A phenylalanine on a short helix, flanked by a tyrosine, a leucine and proline-bearing loops, marked this site on pseudoazurin, a copper protein from Pseudomonadota. All structures and binding effects reported here were predicted, and none were measured.

Target sequence: MRHTIMRHALSASLFLASLVAAGAASPANAATVDVRMLSHTKEGGRGFDPAVVHIHSGDTVHFIAADPGHNVQSIPGMIPEGAQGFSGRIGHDLNVTFTKPGLYGYKCLPHYFLGMVGLVEVDNADNEAKLKAVSQPGAAKARFAKLFDDVDHH

Starting 93-residue minibinder: MKFFFFKFLFFFKGFNFKEVKKEVEKALKEAEKILKEKEKLGGVTPIDIEVVSKLQEIKKNIKTKEQAENVFRMVMIVIEYLQLRLEDVKEEQ

The binder's third and fourth helices lay across the site, with V51, K54, L55, I58, M74 and V78 gathered around target F113. Every mutation below was made in the binder and compared with the current lead, initially this starting design.

The first variant combined I47→T and M74→Q. I47 had rested against target G69 and H111, and M74 against target F113 and G138. The pair produced much tighter predicted binding and became the current lead. T47 now touched target P110, while Q74 kept the methionine's partners. Small or flexible polar side chains may have suited these spots near the target's loops, though neither mutation could be credited alone.

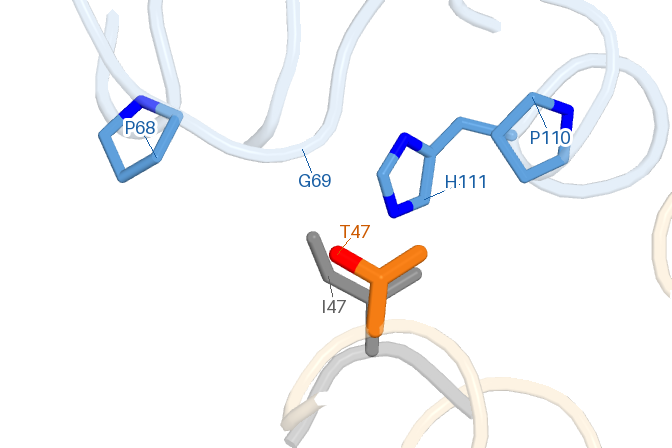
I47→T near target P68, G69, P110 and H111, with the old side chain gray, the new one orange and target residues blue. Each close-up shows one of several predicted models, with close polar atoms joined by dashes; the text counts only contacts that most of the models share.

M1→R came with Y81→N. M1 had touched target A133 and V134, and Y81 had covered target I90, L109 and P110. In the model, this appeared to leave the binder far worse at binding. No reliable bound arrangement emerged. Asparagine probably could not cover that nonpolar patch as the ring had, although M1→R may have contributed.

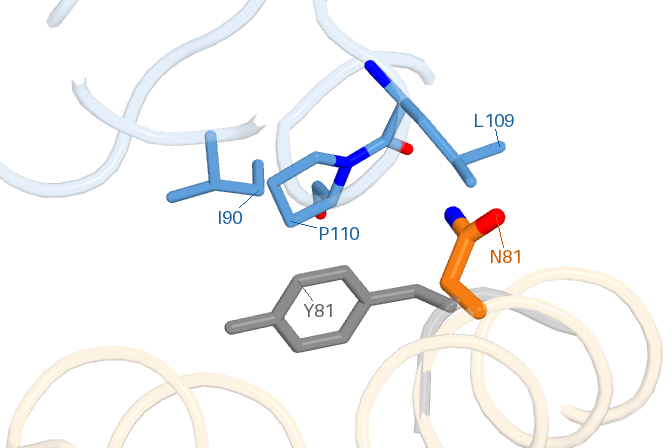
Y81→N near target I90, L109 and P110, overlaid on the earlier design's pose.

Next were N70→D and R73→W. N70 had no persistent partner, while R73 hydrogen-bonded to target S135 and lay against Q136 and P137. Predicted affinity rose, and this variant became the current lead. D70 touched target P137 and hydrogen-bonded to the backbone of G138, and W73 lay along target S135, Q136 and P137. A backbone anchor and a broad ring against proline plausibly outweighed the losses: arginine's hydrogen bonds, binder M1's contact with target A133, and binder D88's salt bridge to target R89.

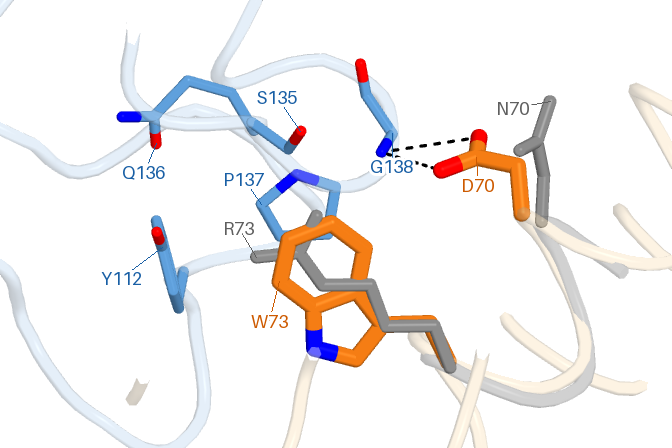
R73→W and N70→D beside target Y112 and S135 through G138.

L55→E and I58→P replaced two residues that leaned on target F113. The result was much weaker predicted binding, with no dependable placement of the binder. Glutamate would have put charge beside an aromatic ring, and proline could have disrupted the third helix.

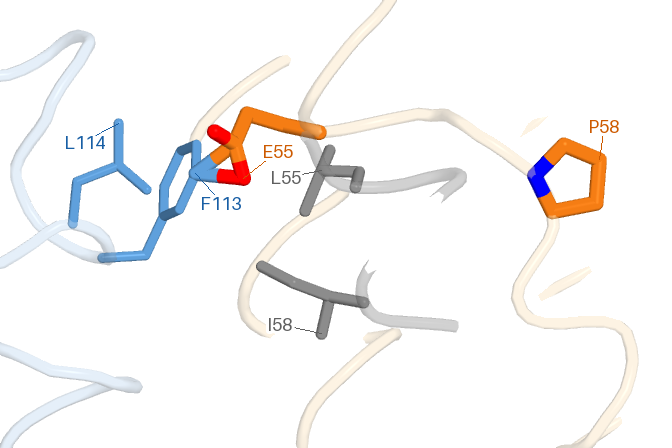
L55→E and I58→P near target F113 and L114.

I58→V and E80→A shortened side chains that touched target F113 and L109, respectively. The modelled binder appeared far worse at holding the target, and its position became uncertain. Both mutations removed surface that could meet nonpolar neighbors, so even modest trimming may have loosened the fit.

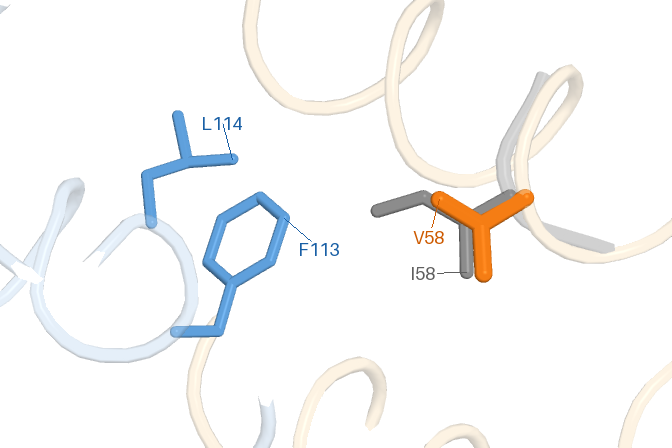
I58→V near target F113 and L114, overlaid on the earlier design's pose.

E50→D was paired with V51→F. E50 had formed a salt bridge with target R46 and a hydrogen bond with H111, while V51 sat against target P110 and F113. Computed affinity sank far below the current lead's. The binder found no trustworthy pose, perhaps because aspartate fell short of its partners or phenylalanine crowded a valine-sized space.

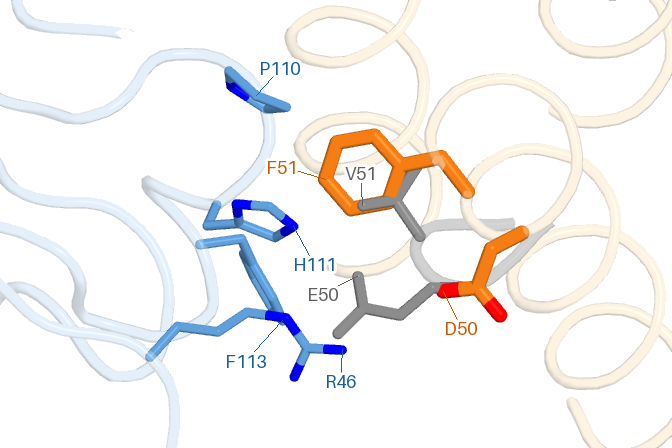
V51→F and E50→D among target R46, P110, H111 and F113.

K54→D and D70→S followed. K54 had lain against target F113 and L114, near the like-charged R46, and D70 had held the target's P137–G138 loop. These mutations gave much weaker predicted binding and no settled complex. Any relief of charge repulsion was apparently outweighed by losing lysine's long hydrocarbon stem, aspartate's hold on the backbone, or both.

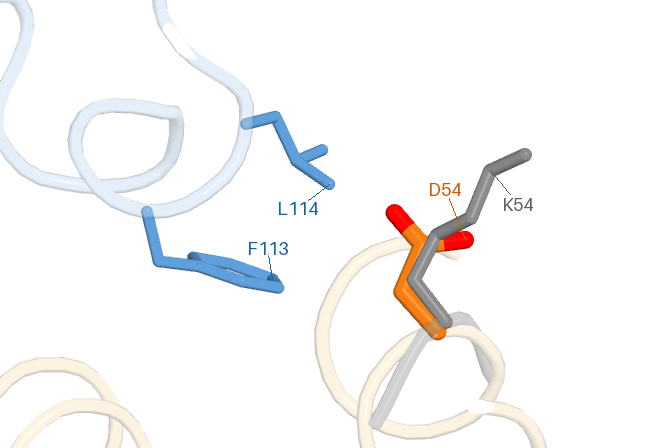
K54→D near target F113 and L114, overlaid on the earlier design's pose.

V78→E and R85→M altered residues touching target F113 and I90, respectively. In the model, they left the binder far less able to bind, without a credible docking position. A carboxylate pressed toward the phenylalanine seemed the likelier cause, since methionine could still have offered isoleucine a nonpolar surface.

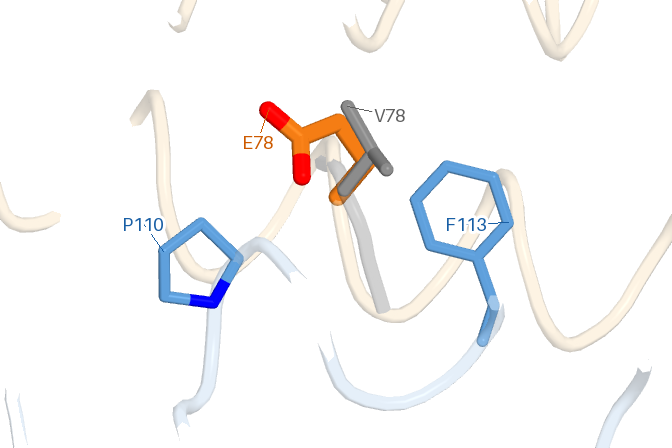
V78→E near target P110 and F113, overlaid on the earlier design's pose.

W73→Y came with Y81→D. W73 had lined target S135 through P137, and Y81 had covered target I90, L109 and P110. Expected affinity dropped far below the current lead's, and the pose was unresolved. Tyrosine kept a ring at 73, whereas position 81 again lost its ring to a short polar group, making that the stronger suspect.

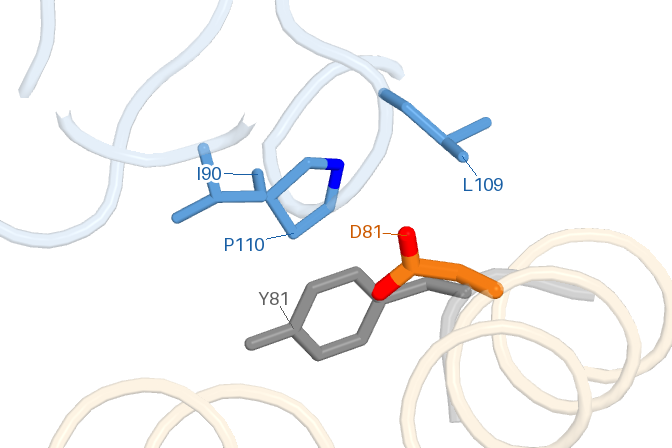
Y81→D near target I90, L109 and P110, overlaid on the earlier design's pose.

L55→N and V78→Y both changed contacts with target F113. They produced much weaker predicted binding, and the binder could not be placed with confidence. Added polarity at 55 and added bulk at 78 could each have spoiled the nonpolar cradle around the ring.

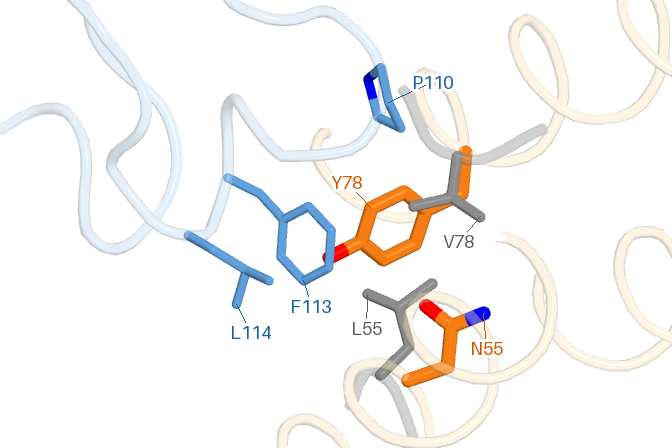
V78→Y and L55→N near target P110, F113 and L114, overlaid on the earlier design's pose.

E80→D and R85→E changed the residues resting on target L109 and I90, respectively. The modelled binder appeared about as good at binding as before, and the current lead was retained. D80 and E85 only grazed those partners, suggesting that these contacts contributed little, at least in this combination.

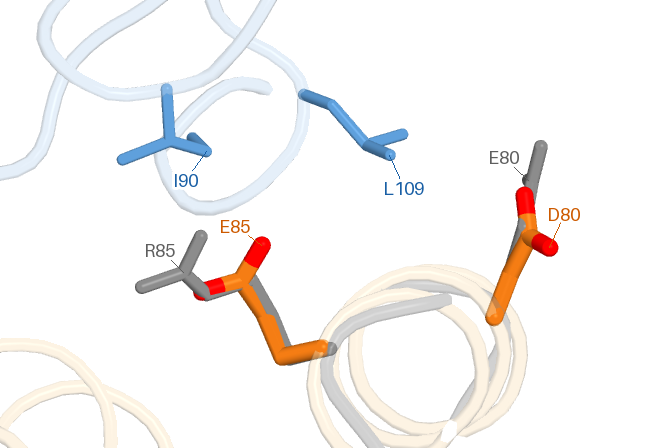
R85→E and E80→D beside target I90 and L109.

E50→R and E80→R reversed two charges. E50 had engaged target R46 and H111, and E80 had touched target L109. Predicted affinity fell far below the current lead's, with no convincing bound structure. Arginine at 50 would have exchanged a salt bridge for repulsion from R46, a likely explanation, although R80 was not tested alone.

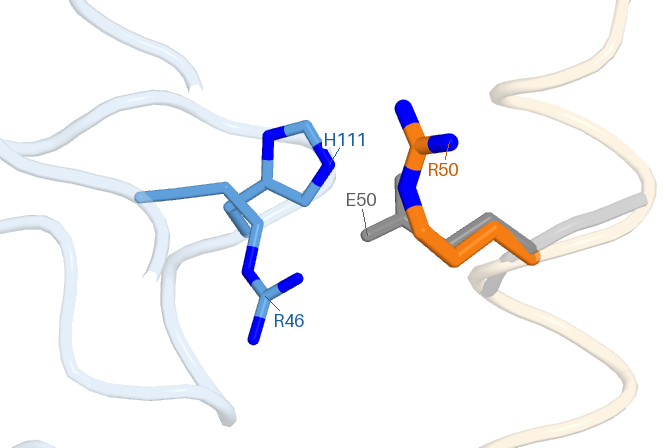
E50→R near target R46 and H111, overlaid on the earlier design's pose.

I77→L was combined with E80→D. I77 had nestled against target Y112 and P137, and E80 against target L109. The outcome was much weaker predicted binding and an uncertain pose. Because D80 had been tolerated alongside E85, suspicion fell on leucine, whose different branching may have fitted poorly between the two rings.

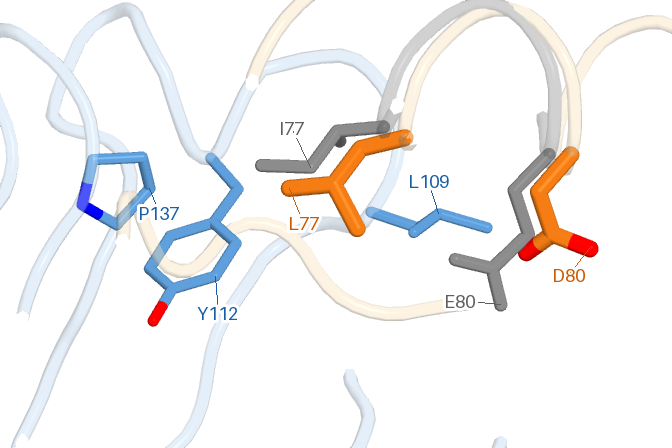
I77→L and E80→D near target L109, Y112 and P137, overlaid on the earlier design's pose.

K18→E accompanied Q74→M, a return to the starting residue. K18 had no lasting target contact, while Q74 touched target F113 and G138. In the model, the binder became far worse at binding and lacked a reliable placement. This pointed toward glutamine at 74, though methionine had once made the same contacts, so contacts alone did not explain it. An indirect effect of E18 remained possible.

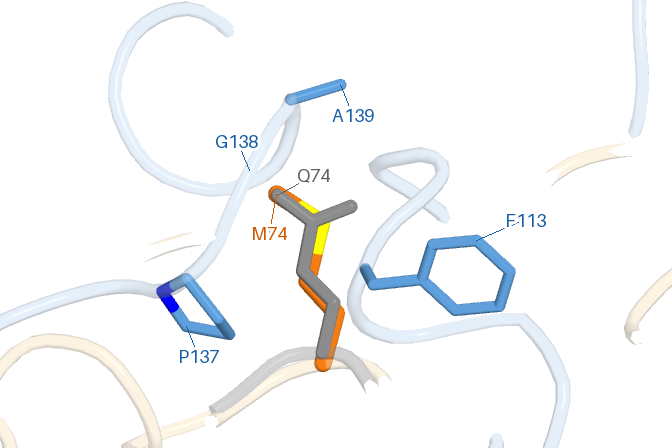
Q74→M near target F113, P137, G138 and A139, overlaid on the earlier design's pose.

W73→D and V78→L replaced the ring along target S135 through P137 and the valine against target F113. Computed affinity sank far beneath the current lead's, and no firm pose was found. Aspartate offered the loop little surface, and leucine may have been too long for the space beside F113.

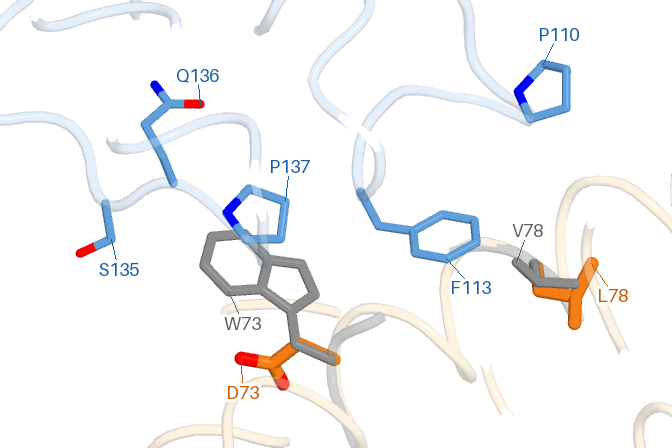
W73→D and V78→L near target P110, F113, S135, Q136 and P137, overlaid on the earlier design's pose.

L55→H and R85→I changed residues touching target F113 and I90, respectively. The pair produced weaker predicted binding. H55 still met F113, but I85 scarcely reached I90. Binder F5 lost target S135, binder V51 lost F113, and binder K54 no longer sat close to target R46. Since position 85 had accepted glutamate, the more polar, rigid histidine may have shifted the binder's seating.

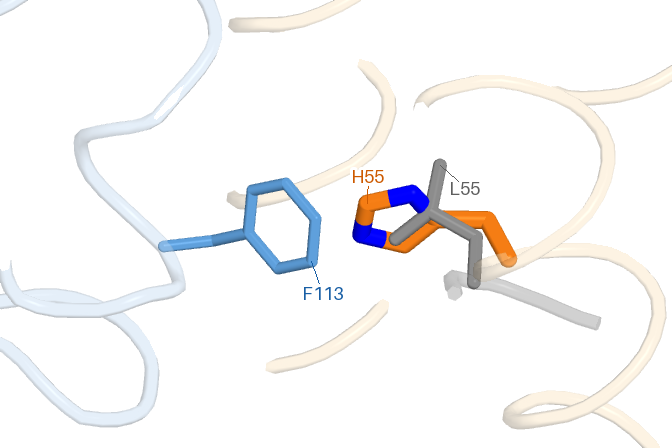
L55→H beside target F113.

D70→N and Q74→M restored two starting residues. D70 had touched target P137 and bonded to the G138 backbone, and Q74 had met target F113 and G138. The modelled binder appeared far worse at binding, with no well-defined complex. Asparagine may have failed to hold the loop, and this second setback involving M74 again suggested, without isolating it, a preference for glutamine.

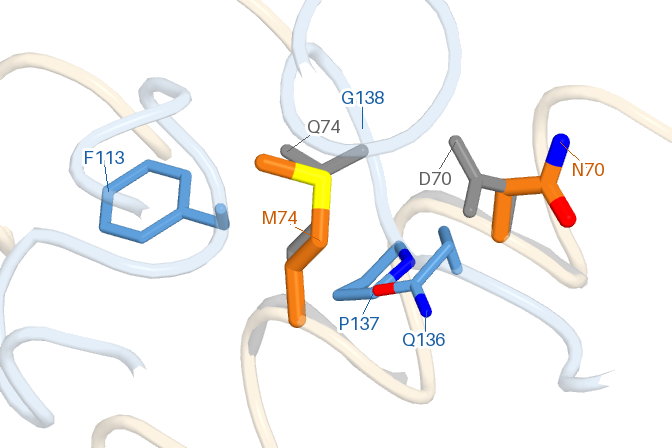
Q74→M and D70→N near target F113, Q136, P137 and G138, overlaid on the earlier design's pose.

The best design overall was the third variant, carrying I47→T, N70→D, R73→W and M74→Q. It had a confidently modelled interface and far better predicted binding than the start.

Final sequence: MKFFFFKFLFFFKGFNFKEVKKEVEKALKEAEKILKEKEKLGGVTPTDIEVVSKLQEIKKNIKTKEQAEDVFWQVMIVIEYLQLRLEDVKEEQ

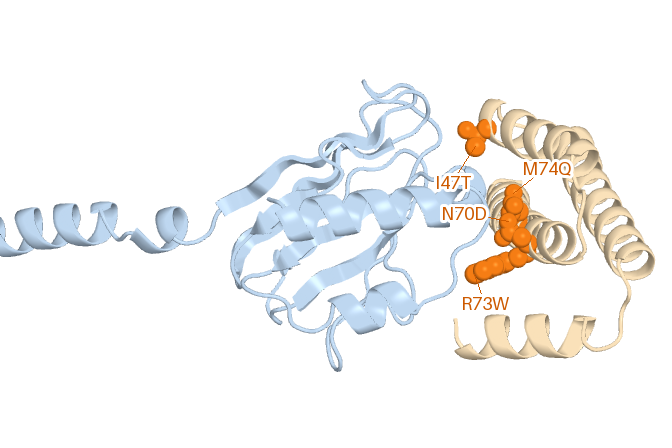
The final complex, with the target pale blue, the binder pale orange and side chains differing from the start as orange spheres.

With the caution that every mutation came in a pair, the predictions favored a close-fitting aliphatic cradle for target F113, built from binder V51, L55, I58 and V78 and the stem of K54. They favored a long acidic side chain at binder position 50 for target R46 and H111, an aromatic ring at 81 over target I90, L109 and P110, and isoleucine at 77 against target Y112 and P137. Along the target's S135–G138 loop, they preferred a hydrogen-bond acceptor, a broad ring and a neutral polar chain, supplied by binder D70, W73 and Q74, while the small T47 met target P110. Binder positions 80 and 85 appeared more forgiving. The predictions disfavored polarity, proline or altered size in the cradle, a shortened or reversed charge at 50, and short polar replacements for the rings at 73 and 81.